# Designing a minibinder for a Mut7-C RNAse domain

The target is a bacterial Mut7-C RNAse domain-containing protein.

Target sequence: MKFIADRMLGKLAKLLRILGFDTLYSNRIDFKELLRVAREKGRIILTKNTLIKKKVGKHRFLFINDNDPKKQLKEIITNLSLEIEPDKIFTRCLLCNNKLKEIQREDAGGKVPDYIFESHRDFSFCDKCERIFWKGTHHKHMLTVLKECFPCGSHHRYVTTQAQSGKGT

Starting binder: MKIKMTFNGEKLTAWEEDGYIYVQYEGEDEIHRIPVEELEKGLDELLDLDDDDEDFPEIVSFMTDLAPMLIVLLR

Co-folded model of the target and the binder:
């Protein structure tokens, strides 16, 4: 499924991109342009504009009721039977919607903070934004060094473990 | 309520219990956890990011390190 979101749904568009879904968004798009681009690009329309209800049978759309992006995602999952695929998470640039390209670890050296380079092996690149992204710390390095301020200024945090129990208390 | 998945080629189990999200990798005794509220705050920060935010690398790193837990939060 490919989406286009109206200008009121910017956080939802970012959330869908984080989950790996191709989602068009502009904070300047009006309703008429939304309909035009959706038809030209074959997109499902996500909108809070009630005028969409007059377009039944002419456009594929979902009217969005909630203001919370997480609850808006629940509306999409429920009404469109959307499936979240674990391996698609963080494979798409949340800022510009481009697919990320895998790069060699050597090519990330000196272009990311040293603590990121030392703790990660898999790097990707958005050639439109020119940003390097990373994912998949190995399990020994999922523990992050806790900082005083979460999430601001944090590099890594140690997640508390209870190796004895294995019960997750 | 436990979700079994493969993430980055590694098998794991993830679940939510008593305000925490837990992850355990197959064959490991260690269980990683985070408060749901802390993960929610991180997601909210990520969704509020501008492309020129100086905290961009740290916020992205935090959320990408916790991606398996994010699946539990959003399902």
């Amino acid at each position: 499924m490919k989406f286009i979101a109206d200008r009121m749904l910017g956080k939802l568009a970012k959330l869908l991109r984080i989950l790996g879904f191709d989602t068009l968004y502009s904070n300047r798009i009006d309703f008429k342009e939304l309909l035009r681009v959706a038809r030209e690009k074959g997109r499902i329309i996500l909108t809070k504009n009630t005028l969409i209800k007059k377009k039944v049978g002419k456009h594929r759309f979902l009217f969005i009721n909630d203001n919370d992006p997480k609850k808006q995602l629940k509306e999409i999952i429920t009404n469109l039977s959307l499936e979240i695929e674990p391996d698609k998470i963080f494979t798409r640039c949340l800022l510009c919607n481009n697919k990320l390209k895998e790069i060699q670890r050597e090519d990330a050296g000196g272009k990311v903070p040293d603590y990121i380079f030392e703790s990660h092996r898999d790097f990707s690149f958005c050639d439109k934004c020119e940003r390097i992204f990373w994912k998949g710390t190995h399990h020994k390095h999922m523990l992050t060094v806790l900082k005083e301020c979460f999430p601001c200024g944090s590099h890594h945090r140690y997640v508390t473990t209870q190796a004895q129990s294995g019960k997750g208390t | 309520m436990k979700i079994k998945m493969t993430f980055n080629g590694e098998k794991l189990t993830a679940w939510e219990e008593d305000g925490y999200i837990y992850v355990q990798y197959e064959g490991e005794d260690e269980i990683h956890r985070i408060p749901v509220e802390e993960l929610e705050k991180g997601l909210d920060e990520l969704l509020d990011l501008d492309d020129d935010d100086e905290d961009f690398p740290e916020i992205v790193s935090f959320m990408t390190d916790l991606a398996p837990m994010l699946i539990v939060l959003l399902r």

Every structure and effect described here comes from computational prediction rather than measurement.

## Mutant 1

Problem: My colleague expects the binder edits Glu10 to Tyr and Pro57 to Asp to weaken binding relative to the starting design, our first reference. Do you agree?

Solution: Yes, predicted binding falls sharply. Binder position 57 trades target Trp134 for Pro113, Tyr10 reaches target His138 and Lys140, and the binder shifts. Lost packing against target Pro86 and Phe90 may outweigh these gains. The reference stays.

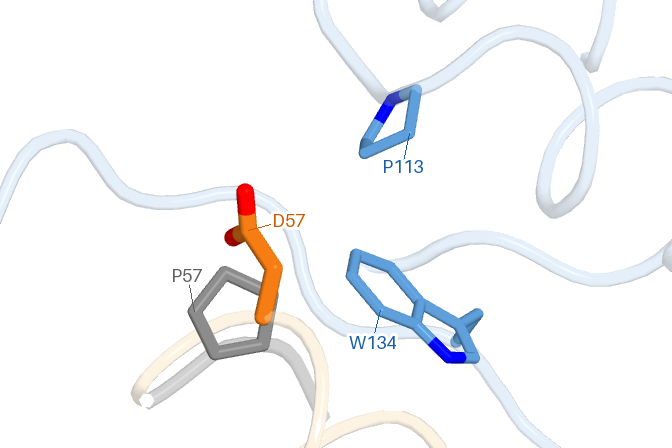
Pro57 to Asp, with the old side chain gray, the new orange, and target Pro113 and Trp134 blue. Only one of the repeated predictions is pictured each time, with dashes for its possible hydrogen bonds; the text goes by what most predictions agree on, which may be fewer bonds.

## Mutant 2

Problem: Classify Leu46 to Ile with Leu74 to Phe as affinity-enhancing, affinity-reducing or neutral.

Solution: Neutral in the prediction, so neither is kept. Binder Ile46 only grazes target Ile18 and Leu94 and loses Phe90. Binder Phe74 exchanges target Leu19 for Leu15 and Lys74, perhaps compensating.

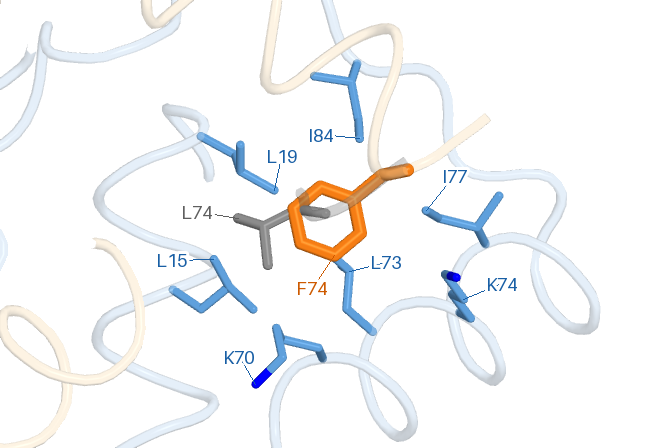
Leu74 to Phe, with target Leu15, Leu19 and Leu73.

## Mutant 3

Problem: Say whether Glu30 to Trp with Asp65 to Tyr raises binding.

Solution: It doesn't; predicted binding drops steeply, and both are discarded. Binder loop residue Trp30 reaches target Lys147, but Tyr65 loses aspartate's contact with target Thr137. The shifted binder also surrenders packing on target Phe90 and Pro86, a plausible cause.

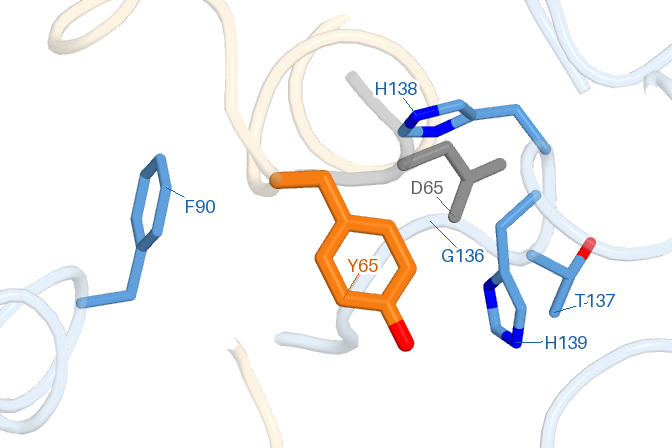
Asp65 to Tyr, with the old binder overlaid on the new pose and target Phe90, Gly136 and Thr137.

## Mutant 4

Problem: Do His32 to Tyr and Asp65 to Ser improve complementarity at the interface?

Solution: Yes, predicted binding improves. On the binder's fourth strand, Tyr32 keeps target Leu143 and adds Lys140, Thr144 and Ala163. Binder Ser65 makes only glancing contacts, while its helix gains packing on target Leu94, Phe133 and Trp134. A smaller side chain may let that helix settle, though either edit could be responsible. This becomes the reference.

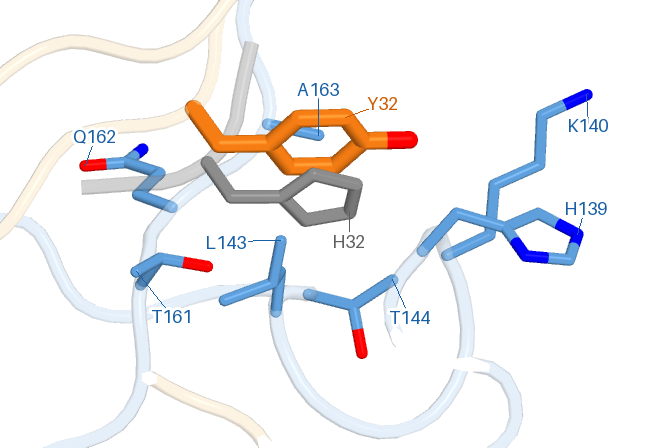
His32 to Tyr, with target Lys140, Leu143 and Thr144.

## Mutant 5

Problem: I'm considering ordering Tyr20 to Lys with Leu49 to Phe. Is binding better or worse than the reference?

Solution: Much worse, by prediction, so the reference stands. Binder position 20 loses a faint contact with target Lys147, while Phe49 preserves the backbone hydrogen bond to target Lys14. The binder moves, but these contacts don't explain the loss.

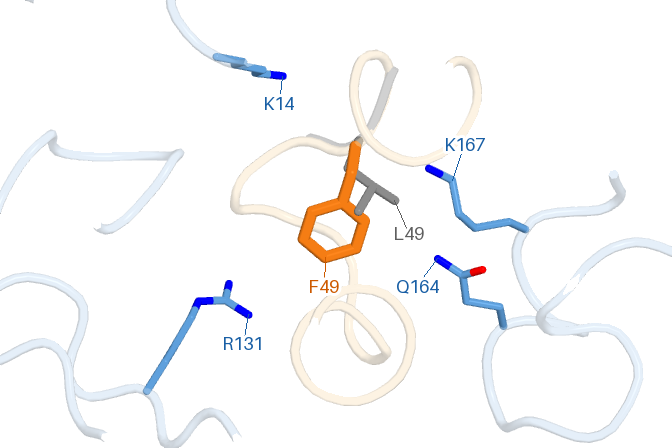
Leu49 to Phe, with target Lys14 and Arg131.

## Mutant 6

Problem: Is it true that Leu46 to Ala and Leu74 to Asp leave binding unaffected?

Solution: No, predicted binding falls heavily, and neither is kept. Binder Ala46 no longer reaches target Ile18, Phe90 or Leu94. Binder Asp74 moves from target Leu15 and Leu73 to Ile77 and Ile84. Removing hydrophobic packing and placing charge among nonpolar residues are both likely costs.

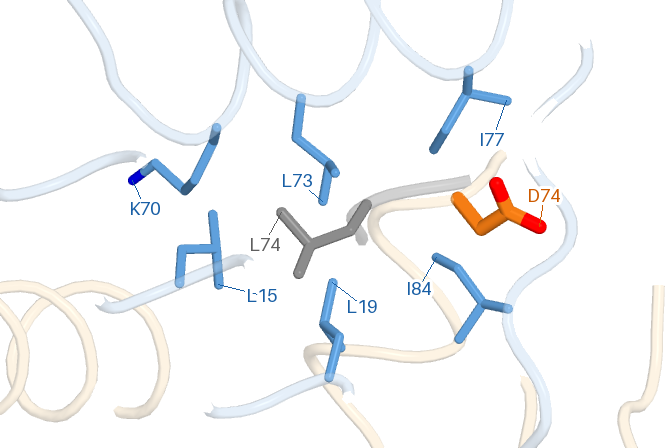
Leu74 to Asp, with target Leu15, Leu73, Ile77 and Ile84.

## Mutant 7

Problem: My colleague thinks Glu28 to Asp with Arg75 to Lys weakens binding. Is that so?

Solution: No, predicted binding is comparable. Both edits preserve charge. Binder Asp28 still brushes target Lys140, and the terminal Lys75 swaps a backbone hydrogen bond to target Lys74 for contact with Ile84. The reference stays.

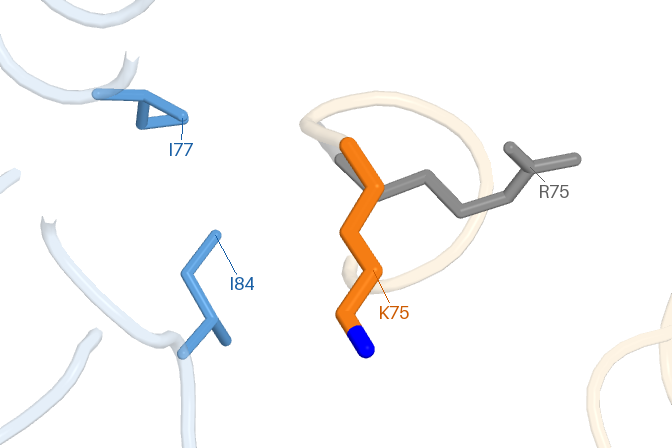
Arg75 to Lys, with target Ile77 and Ile84.

## Mutant 8

Problem: Is Arg33 to Gln with Glu45 to Leu affinity-enhancing, affinity-reducing or neutral?

Solution: Predicted to be neutral; neither is kept. Binder Gln33 removes a positive charge near target Lys147, and Leu45 loses a light touch on target Tyr158. Both positions appear peripheral.

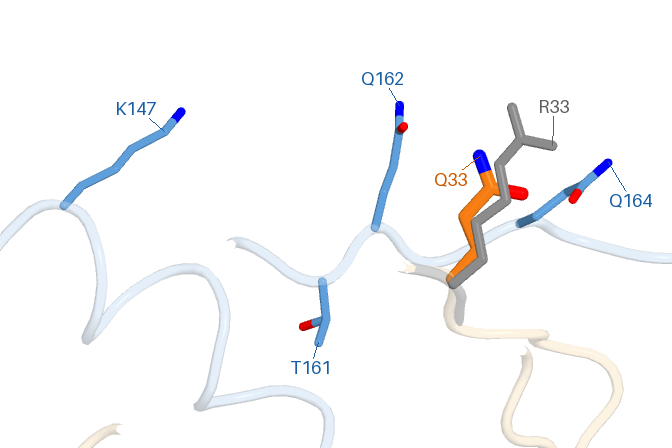
Arg33 to Gln, with target Lys147 and Gln164.

## Mutant 9

Problem: Say whether Phe7 to Leu with Pro57 to Leu raises binding.

Solution: It doesn't; predicted binding is flat. Binder Leu7 retains target Pro86 but loses Ile89, while Leu57 rests against target Phe133 and Trp134 as proline does. These nonpolar replacements seem to do similar work. The reference stays.

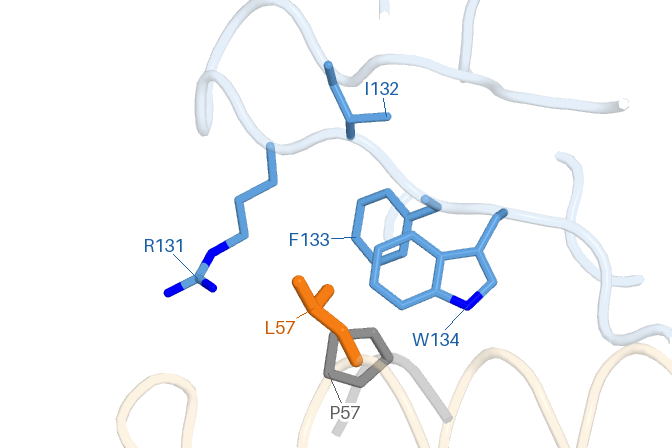
Pro57 to Leu, with target Phe133 and Trp134.

## Mutant 10

Problem: Do Glu45 to Gln and Ser65 to Pro improve the fit to the target?

Solution: No, predicted binding worsens greatly, and both are dropped. Binder Gln45 loses a marginal contact with target Tyr158; position 65 moves from target Gly136 and Met142 to Phe90 and Lys135. Proline lacks a backbone amide hydrogen and may distort the binder's second helix. Contacts with target Pro86, Leu94 and Arg131 are lost elsewhere.

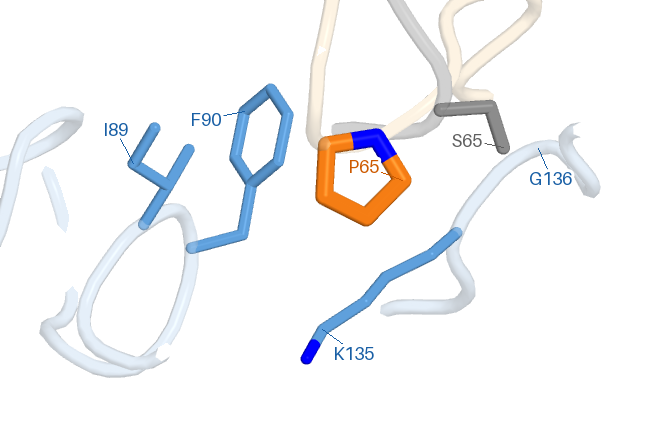
Ser65 to Pro, with the old binder overlaid on the new pose and target Phe90 and Lys135.

## Mutant 11

Problem: Before I order Phe7 to Glu with Glu58 to Asp, should I expect better or worse binding?

Solution: Worse; predicted binding drops. Binder Asp58 keeps target Trp134, but Glu7, on the first strand, abandons target Pro86 and Ile89. That nonpolar patch probably suits a carboxylate poorly. The reference stays.

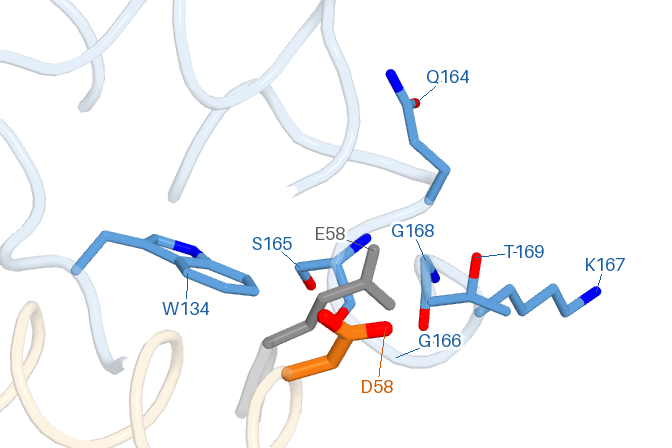
Glu58 to Asp, with target Trp134.

## Mutant 12

Problem: Would Pro57 to Glu and Thr64 to Asp leave binding unaffected?

Solution: No, predicted binding rises. On the binder's second helix, Glu57 keeps target Phe133 and Trp134 and adds a salt bridge to Arg131. Binder Asp64 keeps target Phe90 and now forms a salt bridge with Lys135. Charge pairing probably helps, though neither edit is tested alone. Glutamate's extra length may allow the bridge that Asp57 lacks in mutant 1. This becomes the reference.

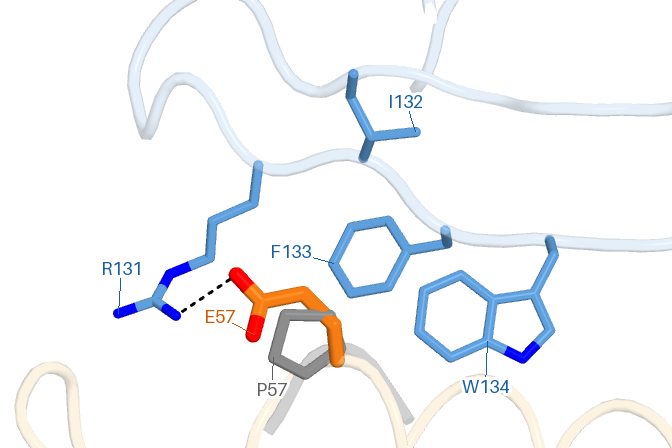
Pro57 to Glu, with target Arg131, Phe133 and Trp134.

## Mutant 13

Problem: My colleague suspects that Ser61 to Trp with Ala67 to Met binds more poorly. What is your opinion?

Solution: The prediction agrees, so the reference stays. Binder Trp61 gains target Tyr115, Ile116, Ser119 and Val145 but loses serine's hydrogen bond to the target's Trp134 backbone. Binder Met67 keeps target Ile89 and Phe90. The binder shifts, and losses at target Pro86 and Phe150 may outweigh the gains.

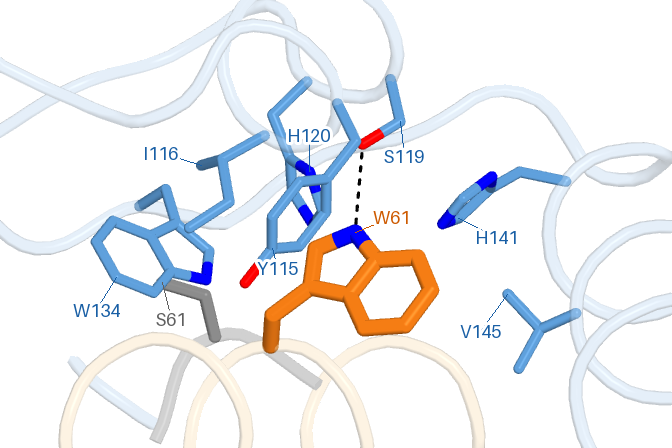
Ser61 to Trp, with target Tyr115, Ile116 and Trp134.

## Mutant 14

Problem: Classify the effect on affinity of Phe7 to Tyr with Glu58 to Asn.

Solution: Neutral, as modelled; neither is kept. Binder Tyr7 sits more firmly against target Pro86. Binder Asn58 retains target Trp134 but loses the hydrogen bond to Tyr115, suggesting that bond is dispensable.

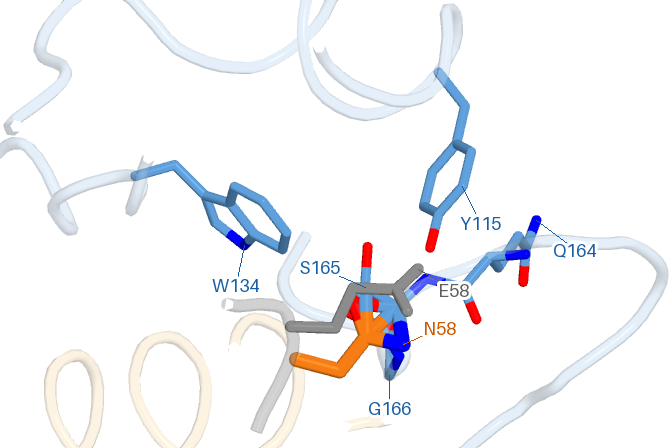
Glu58 to Asn, with target Tyr115 and Trp134.

## Mutant 15

Problem: Say whether Leu46 to Phe with Ser61 to Phe strengthens binding.

Solution: It doesn't; predicted binding holds level, and the reference stays. Binder Phe46 keeps leucine's hydrophobic partners. Binder Phe61 loses serine's hydrogen bond but adds target His120, Lys135 and Gly136, so bulk here can apparently be accommodated.

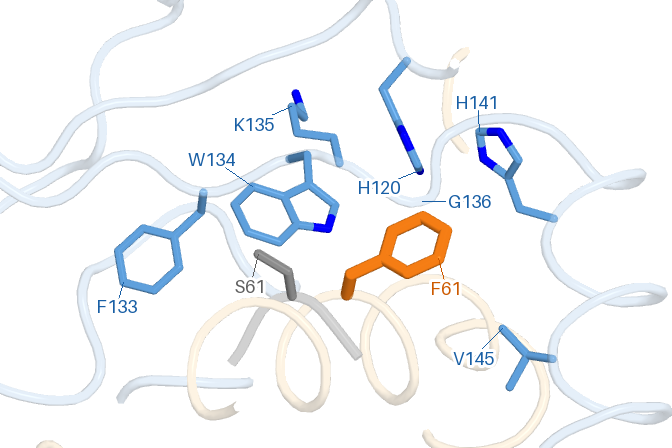
Ser61 to Phe, with target His120, Trp134 and Lys135.

## Mutant 16

Problem: Do Tyr32 to Ser and Asp64 to Ser improve complementarity?

Solution: No, predicted binding is essentially unchanged. Binder Ser32 loses target Leu143, while Ser64 keeps target Phe90 without the Lys135 salt bridge. Neither lost contact seems essential, although the binder's repositioning may compensate. The reference stays.

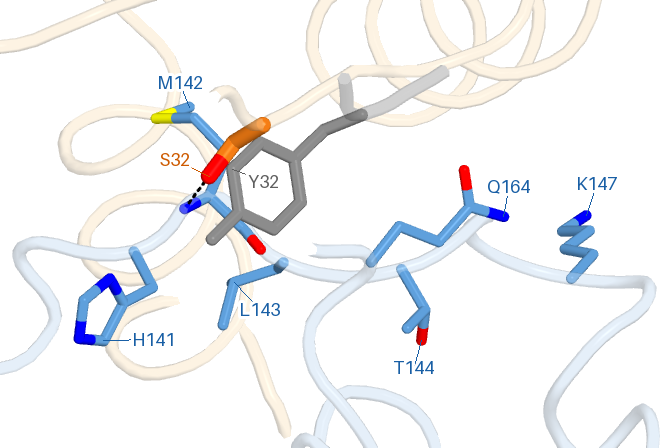
Tyr32 to Ser, with target Met142 and Leu143.

## Mutant 17

Problem: I might order Glu30 to Asp with Ser61 to Lys. Does it bind better or worse than the reference?

Solution: Worse; predicted binding declines, and neither is kept. Binder position 30 still has no stable contact. Binder Lys61 reaches target Ile116 but loses the Trp134 hydrogen bond. The binder shifts and its Glu57 loses packing on target Arg131 and Phe133, which may explain the decline.

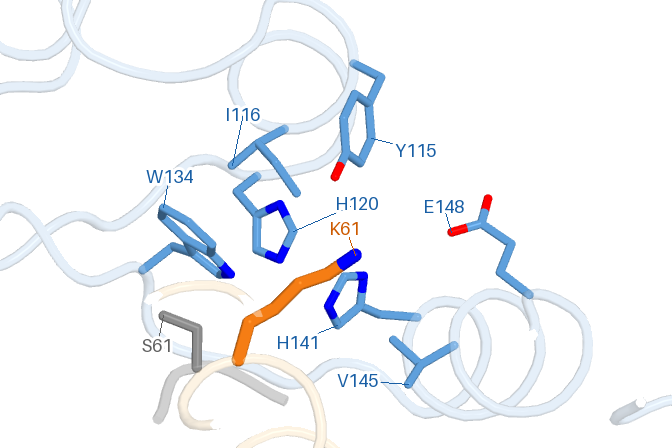
Ser61 to Lys, with target Ile116 and Trp134.

## What this target wants

The best design is mutant 12, carrying His32 to Tyr, Pro57 to Glu, Thr64 to Asp and Asp65 to Ser. Its predicted binding is far better than the starting design's, and its interface is modelled confidently.

Final binder: MKIKMTFNGEKLTAWEEDGYIYVQYEGEDEIYRIPVEELEKGLDELLDLDDDDEDFEEIVSFMDSLAPMLIVLLR

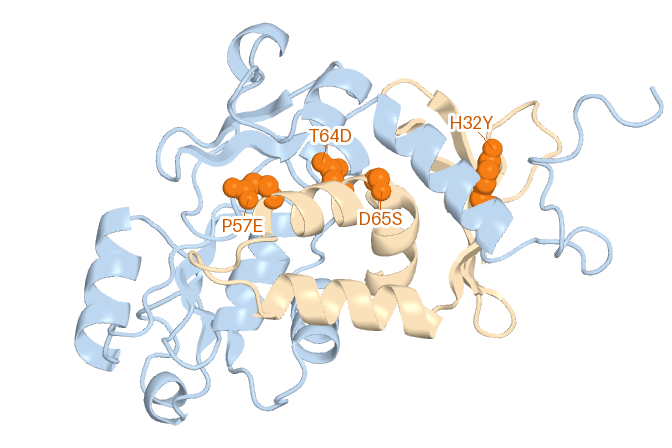
The final complex, with the target pale blue, the binder pale orange and changed side chains as orange spheres.

The predictions favor hydrophobic packing from both binder helices. Binder Leu46 covers target Ile18, Phe90 and Leu94; binder Leu47 and Leu74 meet target Leu15; and binder Phe56 and Val60 meet target Phe133. Sizeable nonpolar side chains suit binder positions 46 and 74, and leucine or an aromatic suits position 7.

Around this core, they favor acids facing the target's basic residues, notably binder Glu57 opposite target Arg131. Binder Asp64 and Tyr32 appear replaceable, while serine suits positions 61 and 65.

Because the edits come in pairs, individual blame is uncertain. Still, the predictions disfavor binders carrying Ala46, acids at 7 or 74, Asp57, Trp or Lys at 61, Tyr or Pro at 65, or Lys20 together with Phe49.